# A helical minibinder for an SCP2 domain

The target is an SCP2 sterol-binding domain-containing protein from a Pseudomonadota bacterium, possibly one domain of a longer chain.

Target sequence: MMILFIIMNDRAIKFMTKPLKVIPPWMQGAGLGLFLGHVVENSPDFKERLEEIDDKYFLFVATDVEQQFYLHIKDNAIKVKLHHPDPPNVTMKGEFSILMGLMTRKVDPDTVFFSRKLEISGDTATALCFKNILDSIE

Starting 66-residue binder: EILSFQEIFFNMLVVLAEIGEDKLEKLFKKQFKDLENYESNLKYVKKMLKEVKKYLKKKKKKKKDN

The two are predicted to dock like this:
């Protein structure tokens, strides 16, 4: 039933050019989780180093699209959740492009972490460890 | 270079549409093995990625005409 709104030819074209809010929130999370899973599996050094921040929850708040999602880093993997009952270990707030650029290493982690466009709170030692992991990977 | 939210999400979908169904299913299982309605949600993701592939074919035809 939700597929009906996406599959129509005209609506599929509009879907590709419309704001993401026309996509259900769980689908946004699922798409992001599948994408980040793909990135981790194709980056062996990154996957291995996730052990340094094992069993940590990161809350990412995408301020430009009024969405948030949790990344649970565990067992050398990243899982995306829209909800979690406990406080996260680290919170990172910024525009979606900044958050995704960081996770995919399309932007320099040092530049993003020390820019005024990324707000970091919570366990700063864990946050810096995450930055160092991103810095160490091609 | 800062991309819009829509461009970033679409690029993520393009990457996923290109990895093939076998790798997609492995990733989905790792991410959502305990998800309620697992099979219907996997089917939905597959259908959405097929629409992405369909859109990409249209975009290639537009570039050819330019």
């Amino acid at each position: 039933m939700m597929i009906l709104f996406i599959i129509m030819n005209d609506r599929a074209i509009k879907f590709m050019t419309k704001p993401l809010k026309v996509i259900p929130p769980w689908m946004q999370g699922a798409g992001l989780g599948l994408f980040l899973g793909h990135v981790v599996e194709n980056s062996p050094d990154f996957k291995e180093r996730l052990e340094e921040i094992d069993d940590k929850y990161f809350l990412f708040v995408a301020t430009d699209v009024e969405q948030q999602f949790y990344l649970h880093i565990k067992d050398n993997a990243i899982k995306v959740k829209l909800h979690h009952p406990d406080p996260p270990n680290v919170t990172m707030k910024g525009e979606f492009s900044i958050l995704m650029g960081l996770m995919t290493r399309k932007v320099d982690p040092d530049t993003v972490f020390f820019s005024r466009k990324l707000e970091i709170s919570g366990d700063t030692a864990t946050a810096l460890c995450f930055k160092n992991i991103l810095d160490s990977i091609e | 270079e800062i991309l819009s939210f829509q461009e970033i999400f679409f690029n993520m979908l393009v990457v996923l549409a290109e990895i093939g169904e076998d790798k997609l299913e492995k990733l989905f299982k790792k991410q959502f093995k305990d998800l309620e309605n697992y099979e219907s949600n996997l089917k939905y993701v597959k259908k959405m990625l097929k629409e992405v592939k369909k859109y990409l074919k249209k975009k290639k035809k537009k570039k050819k005409d330019n």

The site is largely helical, including the target's stretch from W26 to H38 and its F96 and M100, with strands and loops contributing around V65 and V80. All structures and binding effects here are computed estimates that only experiments could confirm.

Every substitution is in the binder. Each variant is built on and compared with the current lead, initially the starting design, which cannot be placed reliably on the target.

## Helix 1 and the region around target W26

Y44F removes a hydroxyl from helix 3, where no contacts can yet be assigned. The variant ranks level with the start and is set aside. Its placement is just as uncertain.

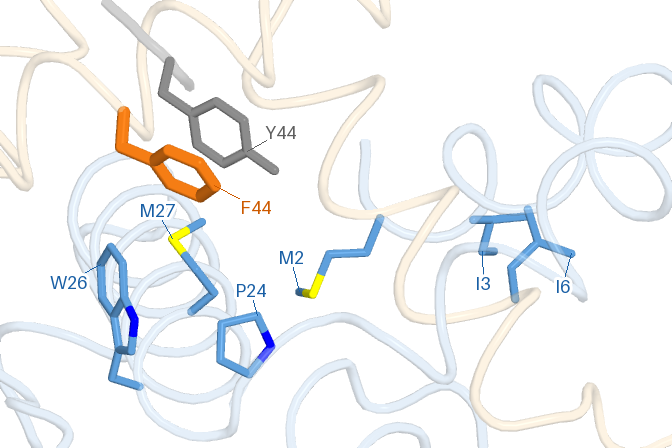
Y44F near target P24, W26 and M27, with the old side chain gray, the new one orange and target residues blue. In every panel, a dashed line is a polar contact in that particular model; the description keeps to bonds found in a majority of the models.

I2H replaces a hydrophobic residue in the N-terminal loop, also without known partners. It ranks higher and becomes the current lead. H2 makes no persistent target contact, so the interface offers no direct explanation.

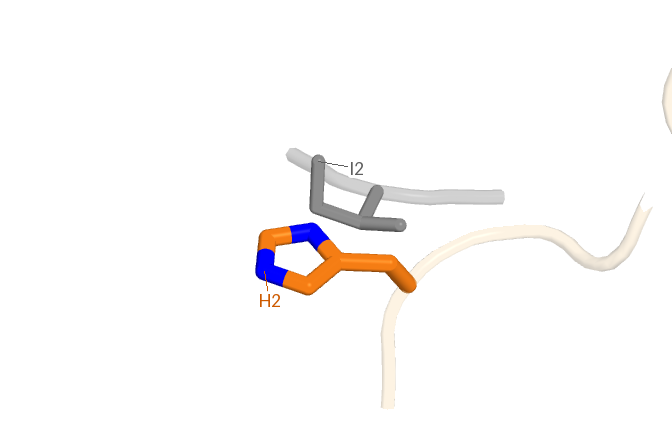
I2H, with the old binder superposed on the new pose and no target residue close enough to draw.

M12I changes a helix 1 residue lying against target L32 and F35. Predicted binding tightens, and I12 stays. The pose shifts: I12 retains only F35, while binder L16 reaches target G31 and H2 hydrogen-bonds to target E95. The shorter, branched side chain may let the helix settle differently.

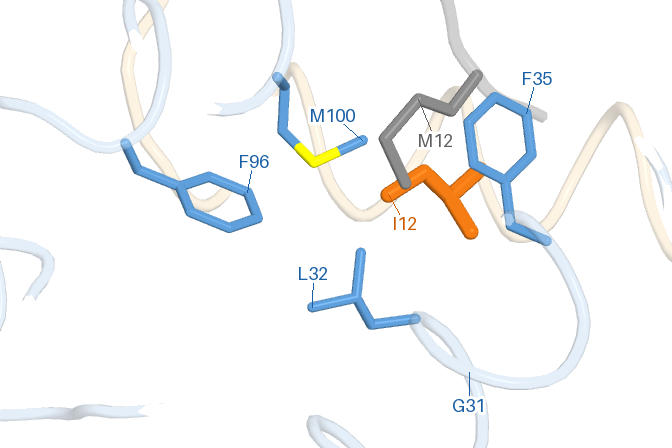
M12I among target G31, L32, F35, F96 and M100.

Y44F returns, now with Y44 resting on target M27. The variant is far inferior by the score and is dropped. F44 touches target W26 and M27, and new contacts appear elsewhere, but H2 loses its bond to target E95. These changes do not readily explain so large a fall.

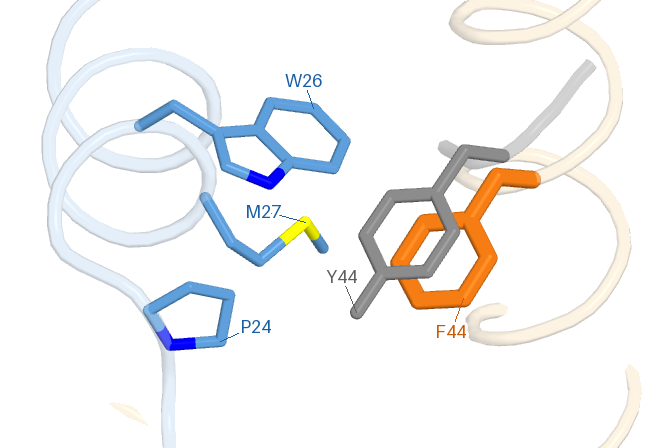
Y44F beside target P24, W26 and M27.

E7F+I12V+V15A alters helix 1, where E7 grazes target I13 and both I12 and V15 contact target F35. It ranks far lower and is discarded. No dependable pose remains. Shrinking both partners of F35 may be responsible, though E7F could contribute.

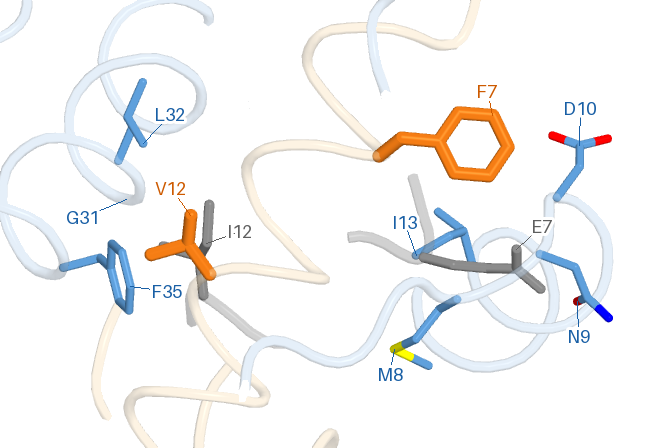
I12V and E7F, with target D10, I13, L32 and F35 among the residues drawn.

E1Q+Y55M+K63A changes two residues without lasting contacts, plus Y55, which brushes target A12. Binding is predicted to weaken, so the lead is unchanged. M55 meets target M16, but binder I8 loses target M100. That lost hydrophobic contact may matter, though no single substitution can be blamed.

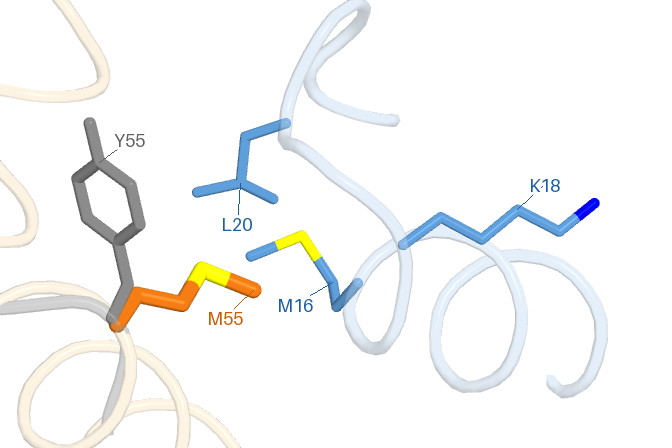
Y55M near target M16, K18 and L20, with the old binder superposed on the new pose.

N41K lengthens a helix 3 residue lying against target W26. It is superior by the score and is carried forward. K41 keeps that contact, the pose shifts, and binder Y44 also reaches W26. Lysine's long aliphatic stem plausibly suits the indole ring, enough to offset binder E7 approaching the like-charged target D10.

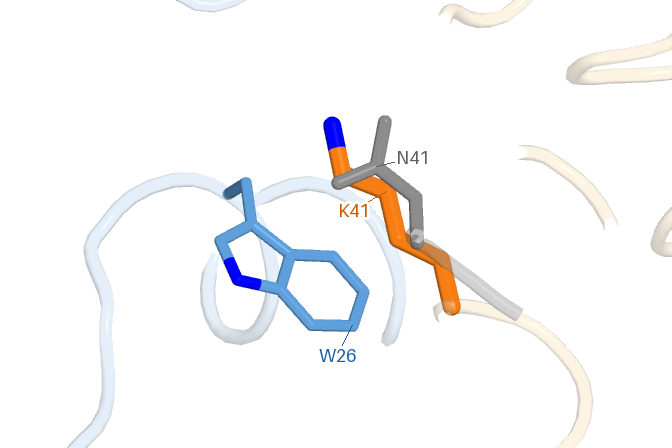
N41K beside target W26.

## Helix 2 and the patch around target F96

In I8A+L27F+E51T+V52F, I8 starts against target F96, S97 and M100, and L27 against target G37 and H38; the other two have no regular partners. The variant ranks far lower and is not kept. Its placement becomes unreliable. Alanine may leave a gap at F96, or phenylalanine may crowd G37, but the effects cannot be separated.

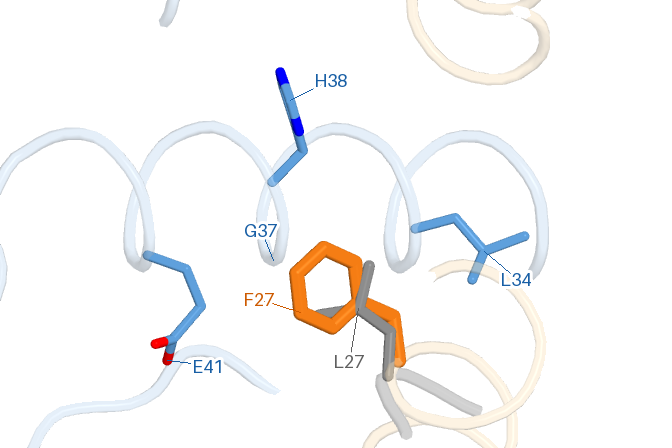
L27F facing target L34, G37, H38 and E41.

V15F+Q31I+E51A changes a partner of target F35, the noncontacting E51, and Q31, which hydrogen-bonds to the backbone of target G33, I78 and V80. Predicted binding is much weaker, and the lead stands. Again no trustworthy pose emerges. Isoleucine's side chain cannot form those bonds, and a ring at position 15 may be too bulky.

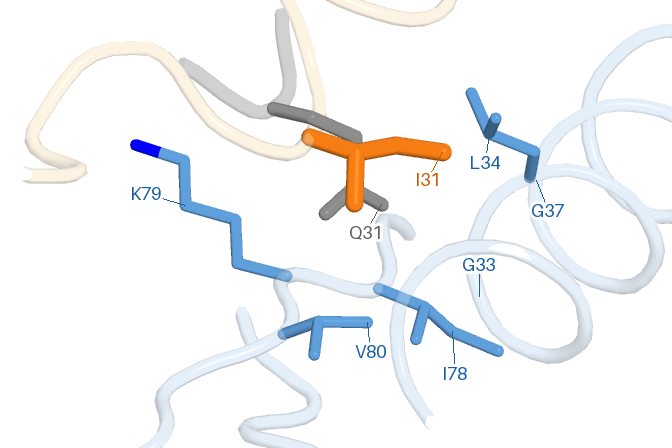
Q31I among target G33, L34, I78, K79 and V80.

F5Y adds a hydroxyl to a helix 1 ring nestled among target Q28, V65 and F96. The variant ranks lower and is set aside. Y5 gains a hydrogen bond to Q28 but loses V65, suggesting that in this setting the bond comes at the expense of hydrophobic fit.

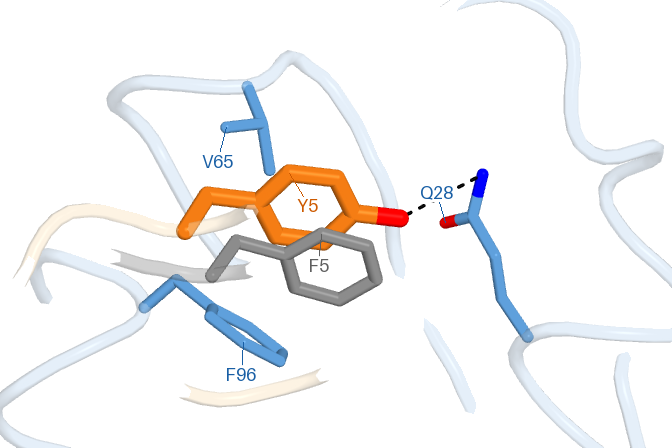
F5Y with target Q28, V65 and F96.

L3F+K23E+Q31E involves L3, which skims target S97; K23, hydrogen-bonded to target H38 and N42; and the backbone-binding Q31. It is far inferior by the score and is abandoned. F3 finds target I13, E23 disengages, and E31 keeps only glancing contacts. Unlike glutamine, charged glutamate cannot donate hydrogen bonds to backbone carbonyls, a plausible but unisolated cause.

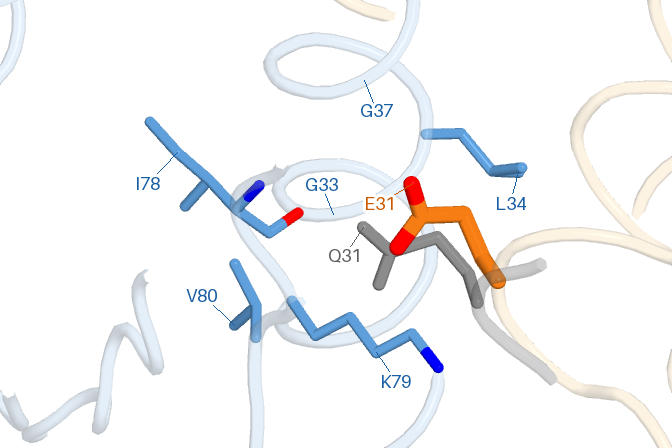
Q31E near target G33, G37, I78, K79 and V80.

## The contact faces of helices 1 and 3

E1Q+I8T+F9M+V45F changes the free E1 and three contact residues: I8 at target F96, S97 and M100, F9 at target I23, Q28 and G31, and V45 at target W26 and M27. The variant is predicted to bind more tightly and becomes the current lead.

T8 retains F96 and M100, M9 touches Q28 and F96, and F45 reaches target A30, G31 and L34. Binder L3 and F5 gain backbone hydrogen bonds to target S97 and D64, respectively, and the repulsion at target D10 disappears. Flexible methionine and a larger residue at 45 may seat the helices better, but the credit belongs to the set.

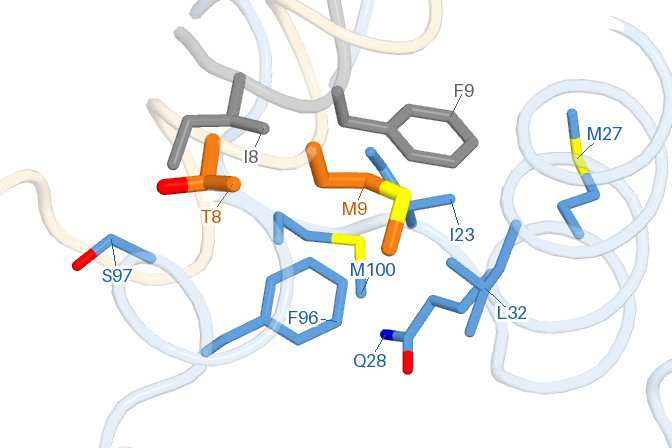
F9M and I8T near target Q28, F96, S97 and M100.

F5Y+K59L+K62I revisits F5, now touching target Q28, V65, F69 and F96, and replaces two helix 3 lysines without stable partners. It ranks higher, and all three substitutions are kept. Y5 again hydrogen-bonds to Q28, this time retaining V65 and adding target Q67. L59 covers target A12, F15 and M16, while I62 stays free. Tyrosine may fit the altered surroundings better, or L59's hydrophobic contacts may carry the gain.

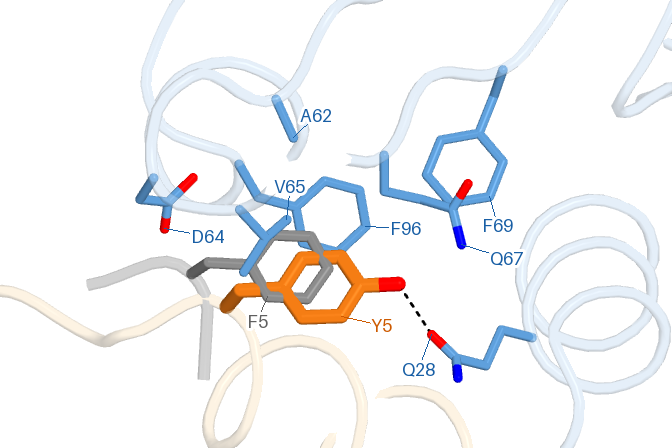
F5Y surrounded by target Q28, D64, V65, Q67, F69 and F96.

E7M+K41F+Y55I changes E7, grazing target I13 and M16; K41, on target W26; and Y55, which lies against target F15, M16 and P19 and hydrogen-bonds to the F15 backbone. The score is essentially unchanged, as is the lead. M7 contacts M16 and F41 keeps W26, but Y55's bond goes, along with the backbone bonds of binder L3 and Y5. Added hydrophobic contact may simply balance the polar losses.

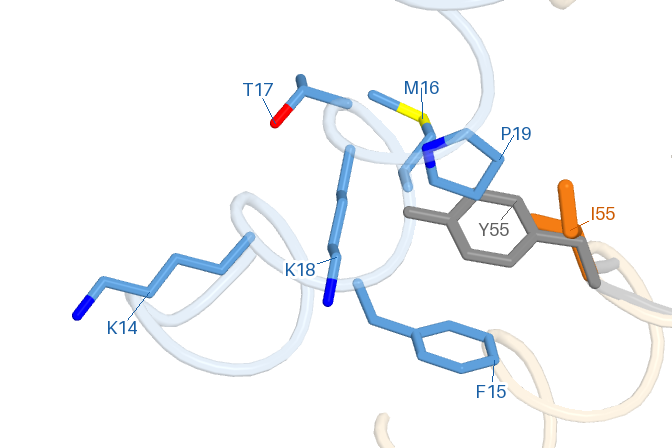
Y55I beside target F15, M16 and P19.

## Along target L34 to N42

In Q6L+E18M+K30G+I62T, Q6 contacts target T17 and L20, K30 forms a salt bridge with target E41 while close to target K47, and the others have no settled partners. The variant is inferior by the score and is dropped. L6 keeps both contacts, but the salt bridge vanishes, as does binder L3's bond to target S97. Glycine may also destabilize helix 2.

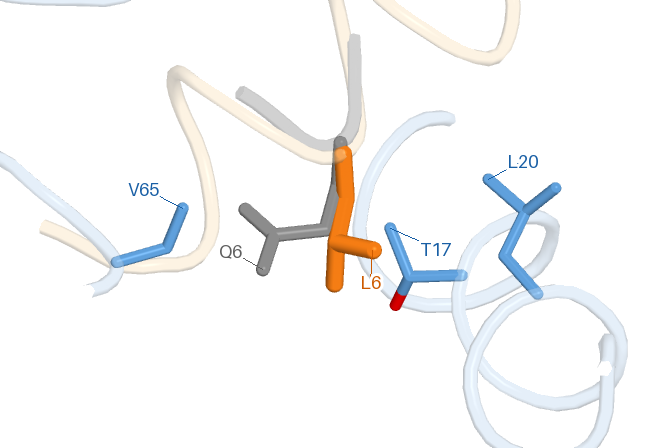
Q6L near target T17, L20 and V65.

L16I+Y44L+K63W alters L16, against target G31 and L34; Y44, just brushing target M27; and the noncontacting K63. It ranks about equally and is not adopted. I16 trades G31 for target F35, while L44 and W63 touch the target only lightly. These positions appear tolerant here, and position 44 does not seem to require tyrosine in this pose.

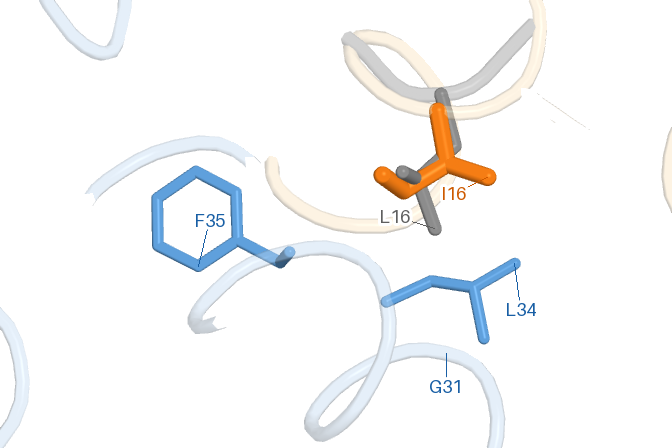
L16I with target G31, L34 and F35.

K23E alone reverses a helix 2 charge that now only skirts target H38 and N42. Predicted binding holds steady, and the lead keeps lysine. E23 makes no lasting contact. This tolerance points toward Q31E or L3F as the cause of the earlier fall, although K23 was more engaged then.

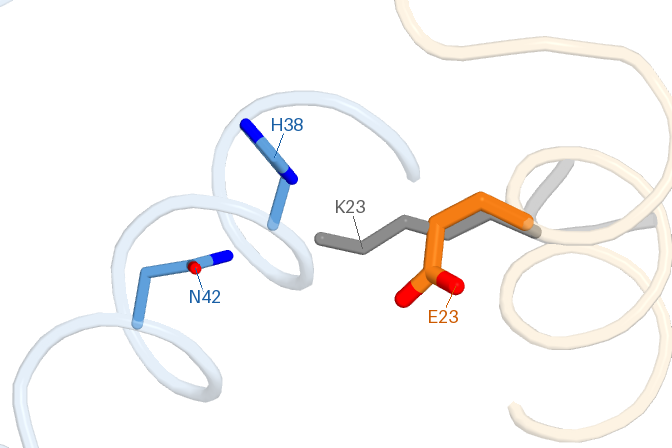
K23E near target H38 and N42.

I19L+L35A+L56Y changes I19, against target H38; L35, a loop residue without regular partners; and L56, which grazes target I6. The variant is superior by the score and takes the lead. L19 keeps H38, while A35 and Y56 make no persistent contacts. Binder L24 and L27 gain target L34, and binder Q31 loses its bonds to target G33 and I78 but retains V80. The benefit may be indirect, through repacking of the binder's helices.

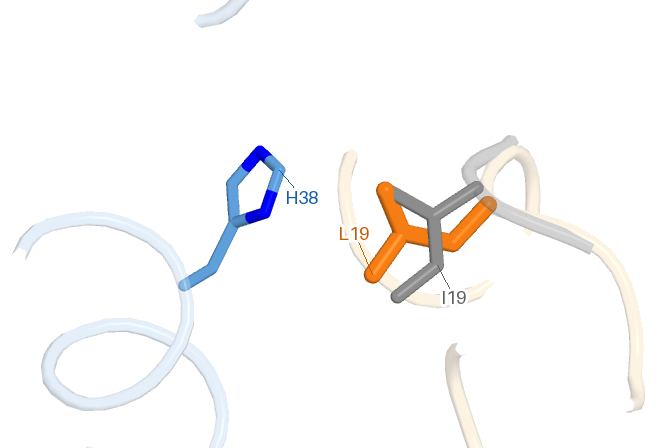
I19L beside target H38.

## The whole interface

This last variant is the best overall, ranking far higher than the start with a confidently predicted interface. It carries E1Q+I2H+F5Y+I8T+F9M+M12I+I19L+L35A+N41K+V45F+L56Y+K59L+K62I.

Final binder: QHLSYQETMFNILVVLAELGEDKLEKLFKKQFKDAENYESKLKYFKKMLKEVKKYYKKLKKIKKDN

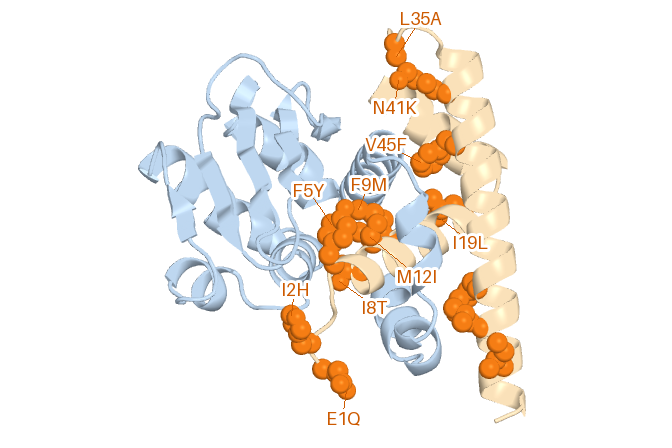
The final complex, with the target pale blue, the binder pale orange and side chains that differ from the start as orange spheres.

The predictions favor a broad hydrophobic face with a few well-placed polar groups. On binder helix 1, an aromatic residue at 5 fills the patch at target V65, F69 and F96, with tyrosine's benefit depending on context. Medium-sized T8, M9, I12 and V15 cover target F96, M100 and F35. Hydrophobic binder residues L16, L24, L27, F28 and F45 surround target L34, while L19 meets target H38.

Around this core, the favored design has an amide at binder position 31 for the target V80 backbone, a positive charge at 30 for target E41, a long side chain at 41 against target W26, and tyrosine at 55 by target M16 and P19.

The models argue against shrinking both partners of target F35, replacing binder Q31, putting alanine at 8, glycine at 30, or extra bulk at 15 or 27, though each warning comes from combined substitutions. An added contact or hydrogen bond does not ensure tighter predicted binding, so each substitution needs judging in the pose it joins.